Engineer: The target is a DUF5082 domain-containing protein, or possibly one domain of it, and the site is a mostly helical surface with a stretch of loop.

The target sequence is: MGASETLEVIFQALSRQSANVEDKMARLRQASRKLSQEEHADLQALRYLTQPGLGADWMGPRARVFQKNRECADQQMKGILTADLEDYRQRIEAKINDLRLESDFLRATGALADEAESLLHQGEKAAEALSRRLTQIKGRLF

The starting minibinder, 92 residues long, is: MTKKEKEIAAIKLNAFLERVIYYMKAVRKSPASDFKQIEKEAIELVEKGDKYFNENVTDELLIALYKESKERAEELIRKIAPFITAEEELND

A model of the two together, with the target as the first chain:
């Protein structure tokens, strides 16, 4: 495989890996925002539901069962409010920080690939330097 | 709606809410790795409920009580969705 073809493979790998890191960070940021939204909703949602009265037209035994069920649903939903939310937010932030480091590593590798492209332009007199640089970059990505 | 039709709808309404309660309990007892299956089942429950109540129920009170019960299911689904996303991204 020639040096030019090797560089094309390298740039394609950098583009793919960078896109994957950015996509994962975006999905994690969205999950963190949604967890924060649920925290605010939990603080207010216990008074959210305006429960329609059952009225005289509703069946007596069926109305009693439904009222008991709506009270049970209220109790069960309260128990879903947990400290696990803050644990997940902290784990998400730690992962985002790890992905930022990976993004920095890919950016630095891209700078090395740009230098290798410049060496390729210099032709035969830079061939040994180009070969060493391509080996270094491949070790970083593959 | 006839009295018999209202009775059938009331039975289905109670069954719907009891199933929502079942999923609430499942969420409380389960690790977040199980939430994706619970979400799928809760969404299917809402789809079946919508089909029945939209096609068969014209009584205003029963419609309003179904909407309340459906909002409870939708709140549960919203609550667990970010945990599902977080689990997928944290464990890859």
């Amino acid at each position: 495989m020639g040096a030019s073809e090797t560089l094309e493979v390298i740039f394609q790998a950098l583009s793919r890996q960078s896109a994957n890191v950015e996509d994962k960070m975006a999905r994690l940021r969205q999950a963190s925002r949604k967890l924060s939204q649920e925290e605010h909703a939990d603080l207010q949602a216990l008074r959210y539901l305006t429960q329609p009265g059952l009225g005289a037209d509703w069946m007596g035994p069926r109305a009693r069962v439904f009222q008991k069920n709506r009270e049970c649903a209220d109790q069960q939903m309260k128990g879903i409010l947990t400290a696990d939310l803050e644990d997940y937010r902290q784990r998400i932030e730690a992962k985002i920080n790890d992905l930022r480091l990976e993004s920095d590593f890919l950016r630095a590798t891209g700078a090395l690939a740009d230098e290798a492209e410049s060496l390729l332009h210099q032709g035969e007199k830079a061939a040994e330097a180009l070969s060493r640089r391509l080996t270094q970059i491949k070790g970083r990505l593959f | 709606m006839t009295k018999k039709e209202k009775e059938i709808a009331a039975i289905k309404l109670n069954a719907f809410l009891e199933r929502v309660i079942y999923y609430m309990k499942a969420v409380r007892k389960s690790p977040a790795s199980d939430f994706k299956q619970i979400e799928k089942e809760a969404i299917e429950l809402v789809e079946k409920g919508d089909k029945y109540f939209n096609e068969n129920v014209t009584d205003e009170l029963l419609i309003a009580l179904y909407k309340e019960s459906k909002e409870r299911a939708e709140e549960l689904i919203r609550k667990i969705a970010p945990f599902i996303t977080a689990e997928e991204e944290l464990n890859d």

How are changes to it judged?

Analyst: Every structure is modelled, and every effect is a computed assessment of the interface rather than a measurement. Each candidate is built on the best design so far and compared with it.

Engineer: What does K79V, in the binder's third helix, do?

Analyst: Predicted affinity is about the same, so the starting design stays. Lysine lies against target I80 and L81, while the shorter valine keeps L81 and trades I80 for E38.

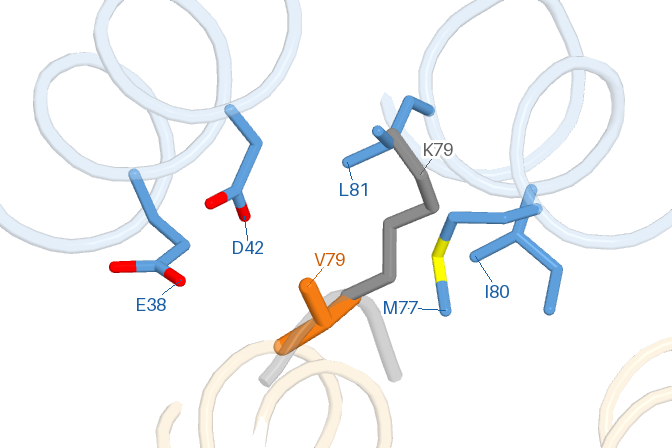
Binder change K79V, with the old side chain gray, the new one orange, and target E38, I80 and L81 among the blue residues. Each close-up shows one of several predicted models, with close polar atoms joined by dashes; a bond that most other predictions lack is treated as absent in the text.

Engineer: And R28Y, in the first helix?

Analyst: Predicted binding is little changed, and arginine stays. It hydrogen-bonds to target Q76 and rests against G79 and I80. Tyrosine finds no lasting partner, which suggests those contacts are dispensable.

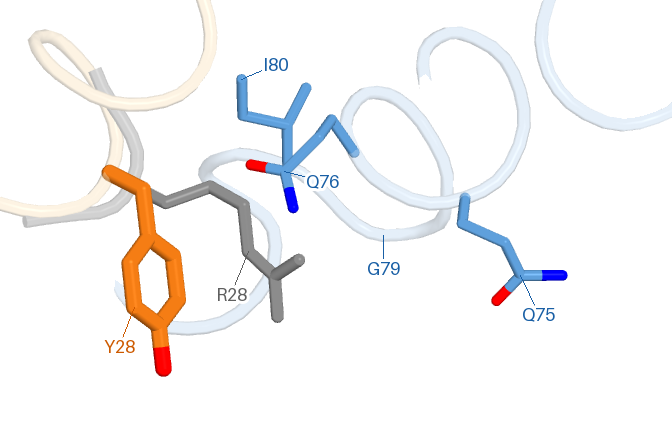
R28Y beside target Q76, G79 and I80.

Engineer: What about E89I, near the end of the third helix?

Analyst: It is a better predicted binder and becomes the best design so far. Isoleucine gives up a salt bridge to target R27, but still touches R27 and L28 and adds K24. The carbon stems of lysine and arginine may suit a nonpolar neighbor, despite their charged tips.

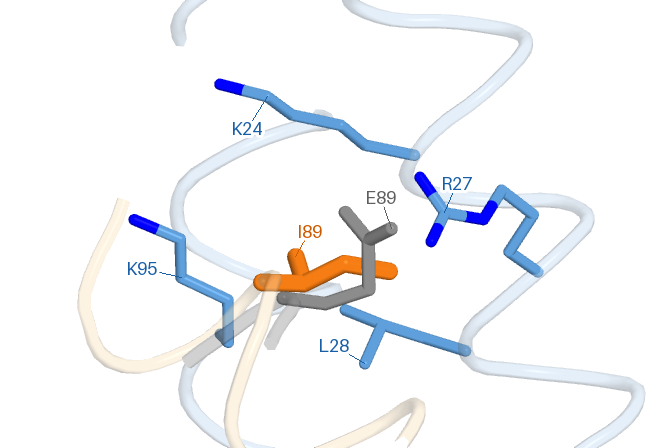
E89I beside target K24, R27 and L28.

Engineer: How does N14Y fare in the first helix?

Analyst: Predicted affinity falls sharply, so asparagine stays. Its small amide hydrogen-bonds to the target backbone at R62 and F66, whereas tyrosine only touches V65. Binder E18 also loses its hydrogen bond to target N69. The ring is probably too large for this close polar fit.

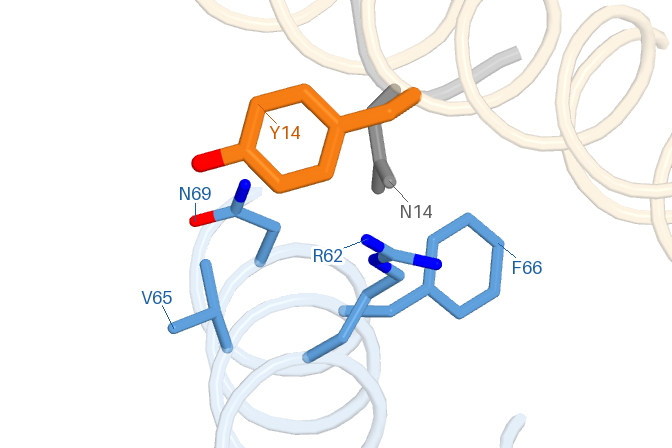
N14Y with target R62, V65, F66 and N69.

Engineer: What does E87D do in the third helix?

Analyst: It is predicted to weaken binding and is dropped. Glutamate lies against target Y88 and hydrogen-bonds to it. Aspartate has the same charge but is one carbon shorter and hardly reaches Y88, so length appears to matter.

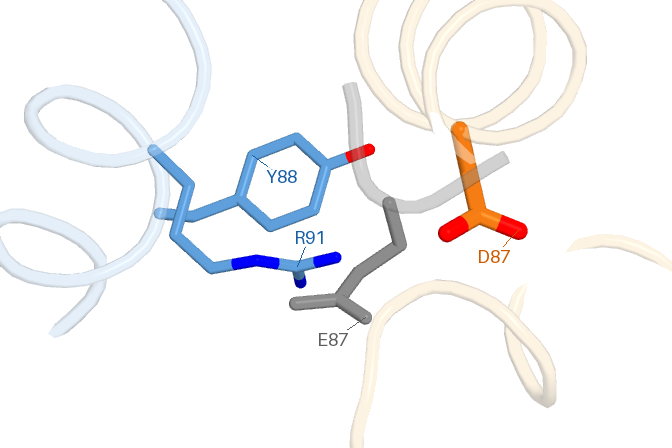
E87D beside target Y88 and R91.

Engineer: And P82V, in the same helix?

Analyst: Predicted affinity holds level, and proline remains. Valine keeps the contacts with target K34 and L35 but loses A31. One small nonpolar side chain seems to serve about as well as the other.

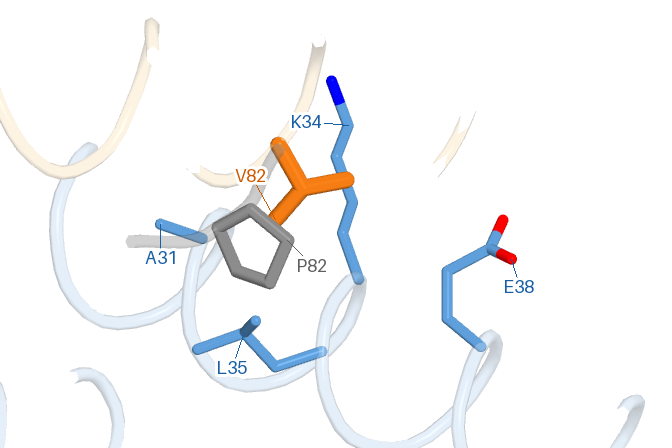
P82V with target A31, K34 and L35.

Engineer: What comes of the charge reversal E68K, earlier in that helix?

Analyst: It gives a poorer predicted binder and is not kept. Glutamate touches target Q51 and forms a salt bridge with R70, while lysine touches P52 instead. Losing that charge pair is a likely cause.

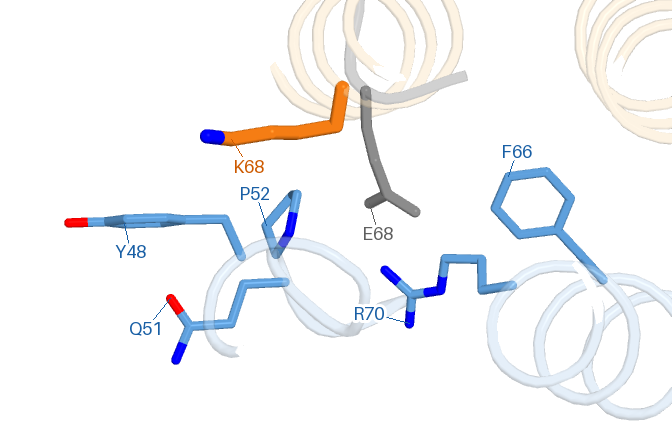
E68K near target Q51, P52 and R70.

Engineer: What about L17W/T85Y, in the first and third helices?

Analyst: Predicted affinity falls, and neither is kept. Tryptophan retains leucine's contacts with target F66, N69 and R70 and adds A73, but binder E18 loses its hold on N69. At binder position 85, tyrosine keeps target A31, loses R27 and hydrogen-bonds to Q30. Either change could be responsible.

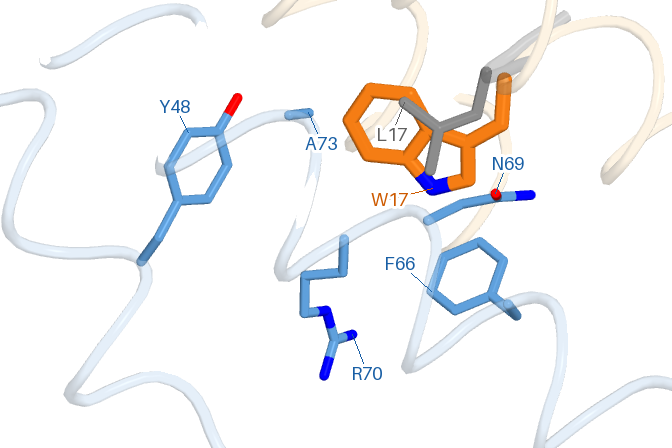
L17W with target F66, N69, R70 and A73.

Engineer: And L17F alone?

Analyst: It is a poorer predicted binder, so leucine stays. Like tryptophan, phenylalanine adds target A73 to leucine's contacts while binder E18 loses its hydrogen bond to target N69. A ring here may crowd the neighboring polar contacts.

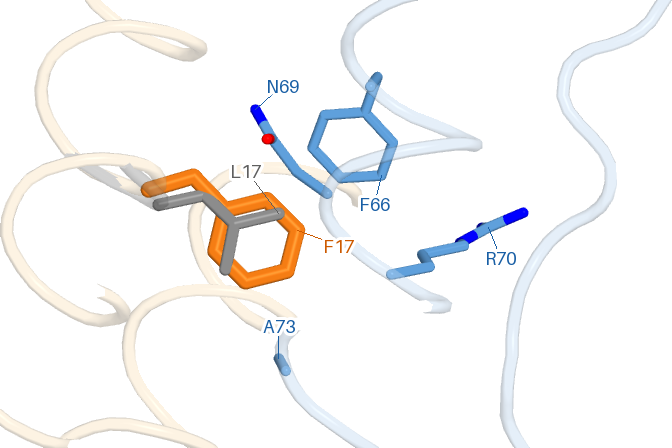
L17F with target F66, N69, R70 and A73.

Engineer: How does K79V/F83Y do in the third helix?

Analyst: The pair is predicted to weaken binding and is set aside. In this design, binder K79 has a salt bridge to target E38 and touches M77 and I80, whereas valine meets only L81. Tyrosine keeps phenylalanine's contacts with target L35, L85 and Y88 but loses L81 and D84. K79V was neutral only in the starting design, so the blame cannot be placed firmly on F83Y.

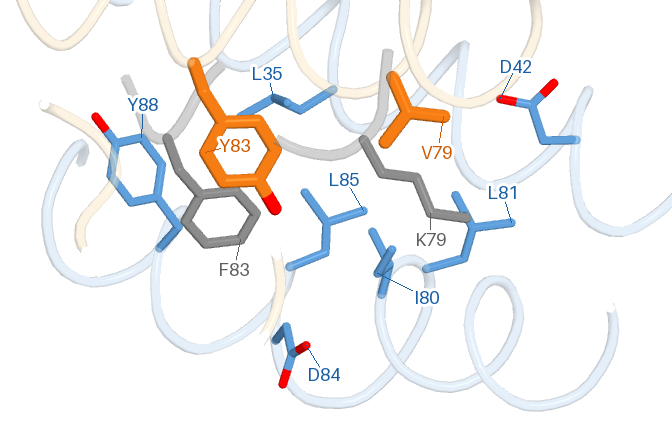
K79V/F83Y among target L35, I80, L81, D84, L85 and Y88.

Engineer: What happens with I11D, in the first helix?

Analyst: Predicted affinity falls, and isoleucine stays. Both residues touch target R62. Aspartate adds a salt bridge to it, but binder E7 loses its own. The binder may simply be swapping one charge pair for another while giving up nonpolar surface.

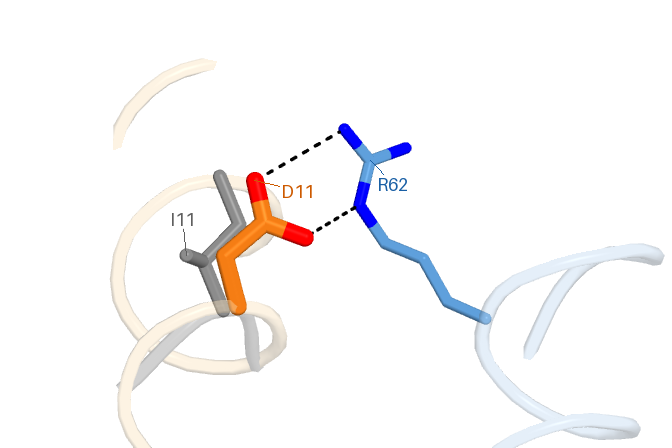
I11D beside target R62.

Engineer: And E87R, back in the third helix?

Analyst: That candidate is a poorer predicted binder, so glutamate remains. Arginine still lies against target Y88 but makes no hydrogen bond. Aspartate also lacks that bond, which suggests that contact or negative charge alone is not enough.

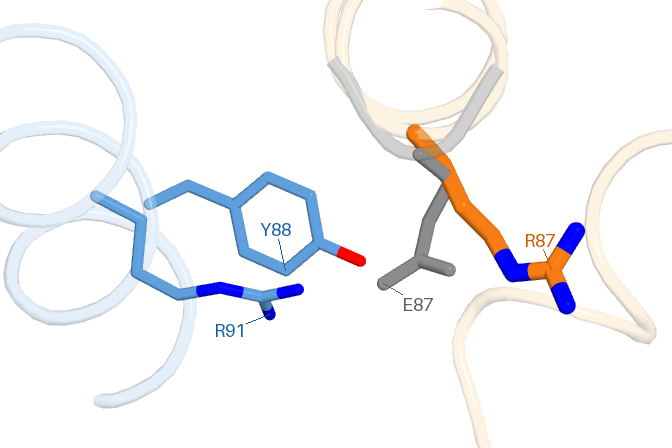
E87R beside target Y88 and R91.

Engineer: What about E75M/P82L, both in the third helix?

Analyst: Predicted affinity rises, and both join E89I in the best design so far. Methionine gives up a salt bridge to target R47 and a hydrogen bond to Y48, but keeps M77 and sits against D42 without glutamate's like-charge repulsion. Leucine keeps target K34 and L35, exchanges A31 for E38, and generally suits a helix better than proline. Either change, or both, could explain the gain.

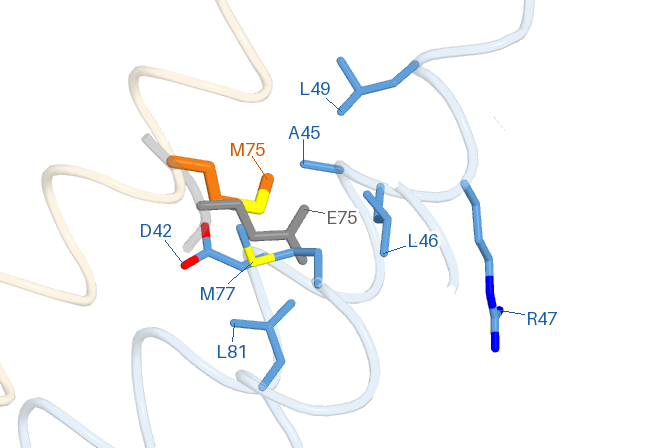
E75M near target D42, R47 and M77.

Engineer: What does F83R do in that helix?

Analyst: Predicted binding is about the same, and phenylalanine stays. Arginine loses target L35, I80 and L85, keeps Y88 and forms a salt bridge with D84. The charge pair may offset the lost nonpolar packing.

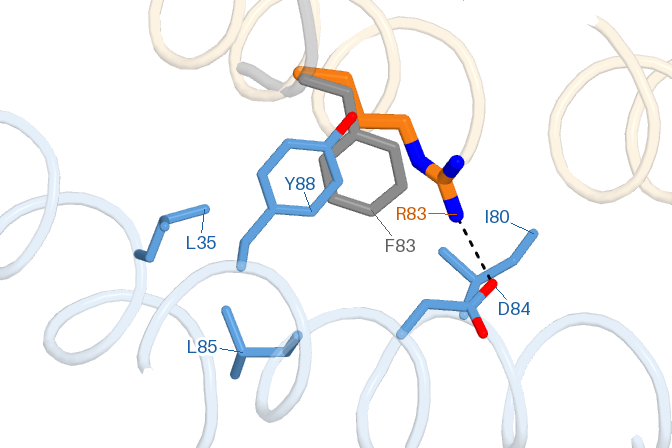
F83R among target L35, I80, D84, L85 and Y88.

Engineer: And nearby R78S?

Analyst: Predicted affinity hardly moves, so arginine is retained. Its salt bridge to target D42 disappears, and serine only grazes E38. That bridge apparently adds little.

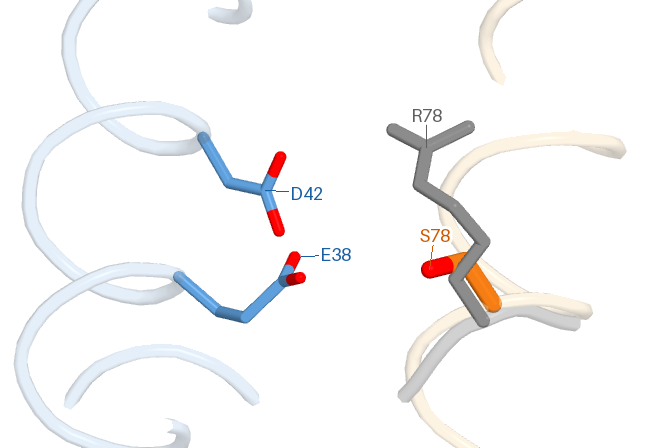
R78S beside target E38 and D42.

Engineer: How does E7K fare, early in the first helix?

Analyst: It is a comparable predicted binder and is not carried forward. Lysine still touches target R62 but loses glutamate's salt bridge. The contacts don't explain why this reversal is tolerated when E68K is not.

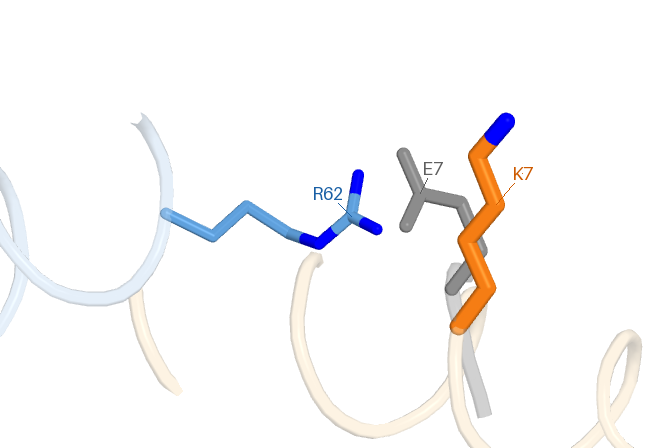
E7K beside target R62.

Engineer: What about K79I, in the third helix?

Analyst: It is predicted to strengthen binding and joins the best design so far. Isoleucine gives up lysine's salt bridges to target E38 and D42, keeps I80 and L81, and adds M77. It probably fills this nonpolar patch better than the smaller valine, which reaches only L81 of the three, though in earlier designs.

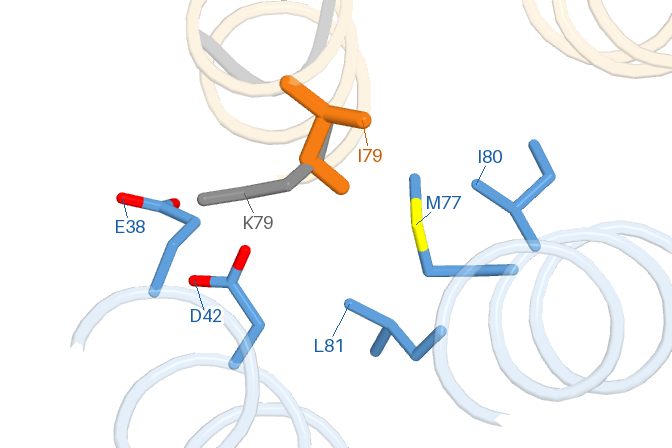
K79I with target E38, D42, M77, I80 and L81.

Engineer: And R72Y, in the same helix?

Analyst: Predicted affinity is essentially unchanged, and arginine stays. Tyrosine removes a like charge near target R70 and touches L46, L49, A73 and D74, but loses arginine's hydrogen bond to the L49 backbone. Binder N14 also loses a hydrogen bond to target N69, so gains and losses may cancel.

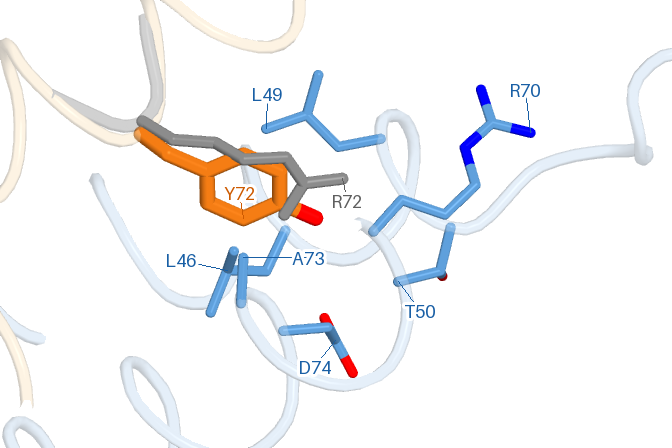
R72Y among target L46, L49, R70, A73 and D74.

Engineer: Which design is best overall?

Analyst: The one carrying E75M/K79I/P82L/E89I. It is a far better predicted binder than the start, and its interface is modelled with confidence.

Its sequence is: MTKKEKEIAAIKLNAFLERVIYYMKAVRKSPASDFKQIEKEAIELVEKGDKYFNENVTDELLIALYKESKERAEMLIRIIALFITAEEILND

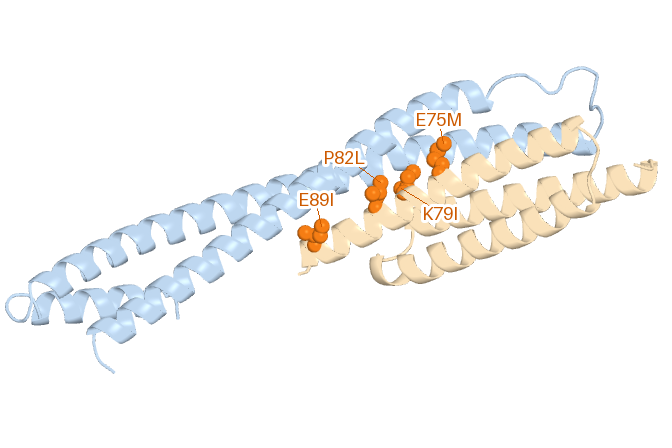
The whole final complex, with the target pale blue, the binder pale orange and the side chains of E75M/K79I/P82L/E89I as orange spheres.

Engineer: So what does this target want from a binder?

Analyst: The predictions favor nonpolar side chains along the binder's third helix: isoleucine at 79 against target M77, I80 and L81, isoleucine at 89 against R27 and L28, and methionine at 75 together with leucine at 82. They also favor keeping particular polar contacts: binder N14 with the target backbone at R62 and F66, binder E68 with target R70, and binder E87 with target Y88. In the first helix, I11 and L17 are preferred over the replacements tried.

They disfavor aromatic rings at binder positions 14 and 17, aspartate at 11, lysine at 68, and aspartate or arginine at 87. Positions 7, 28, 72, 78 and 83 each tolerate the single change tried there. Salt bridges are worth judging individually, since several can go without lowering predicted affinity.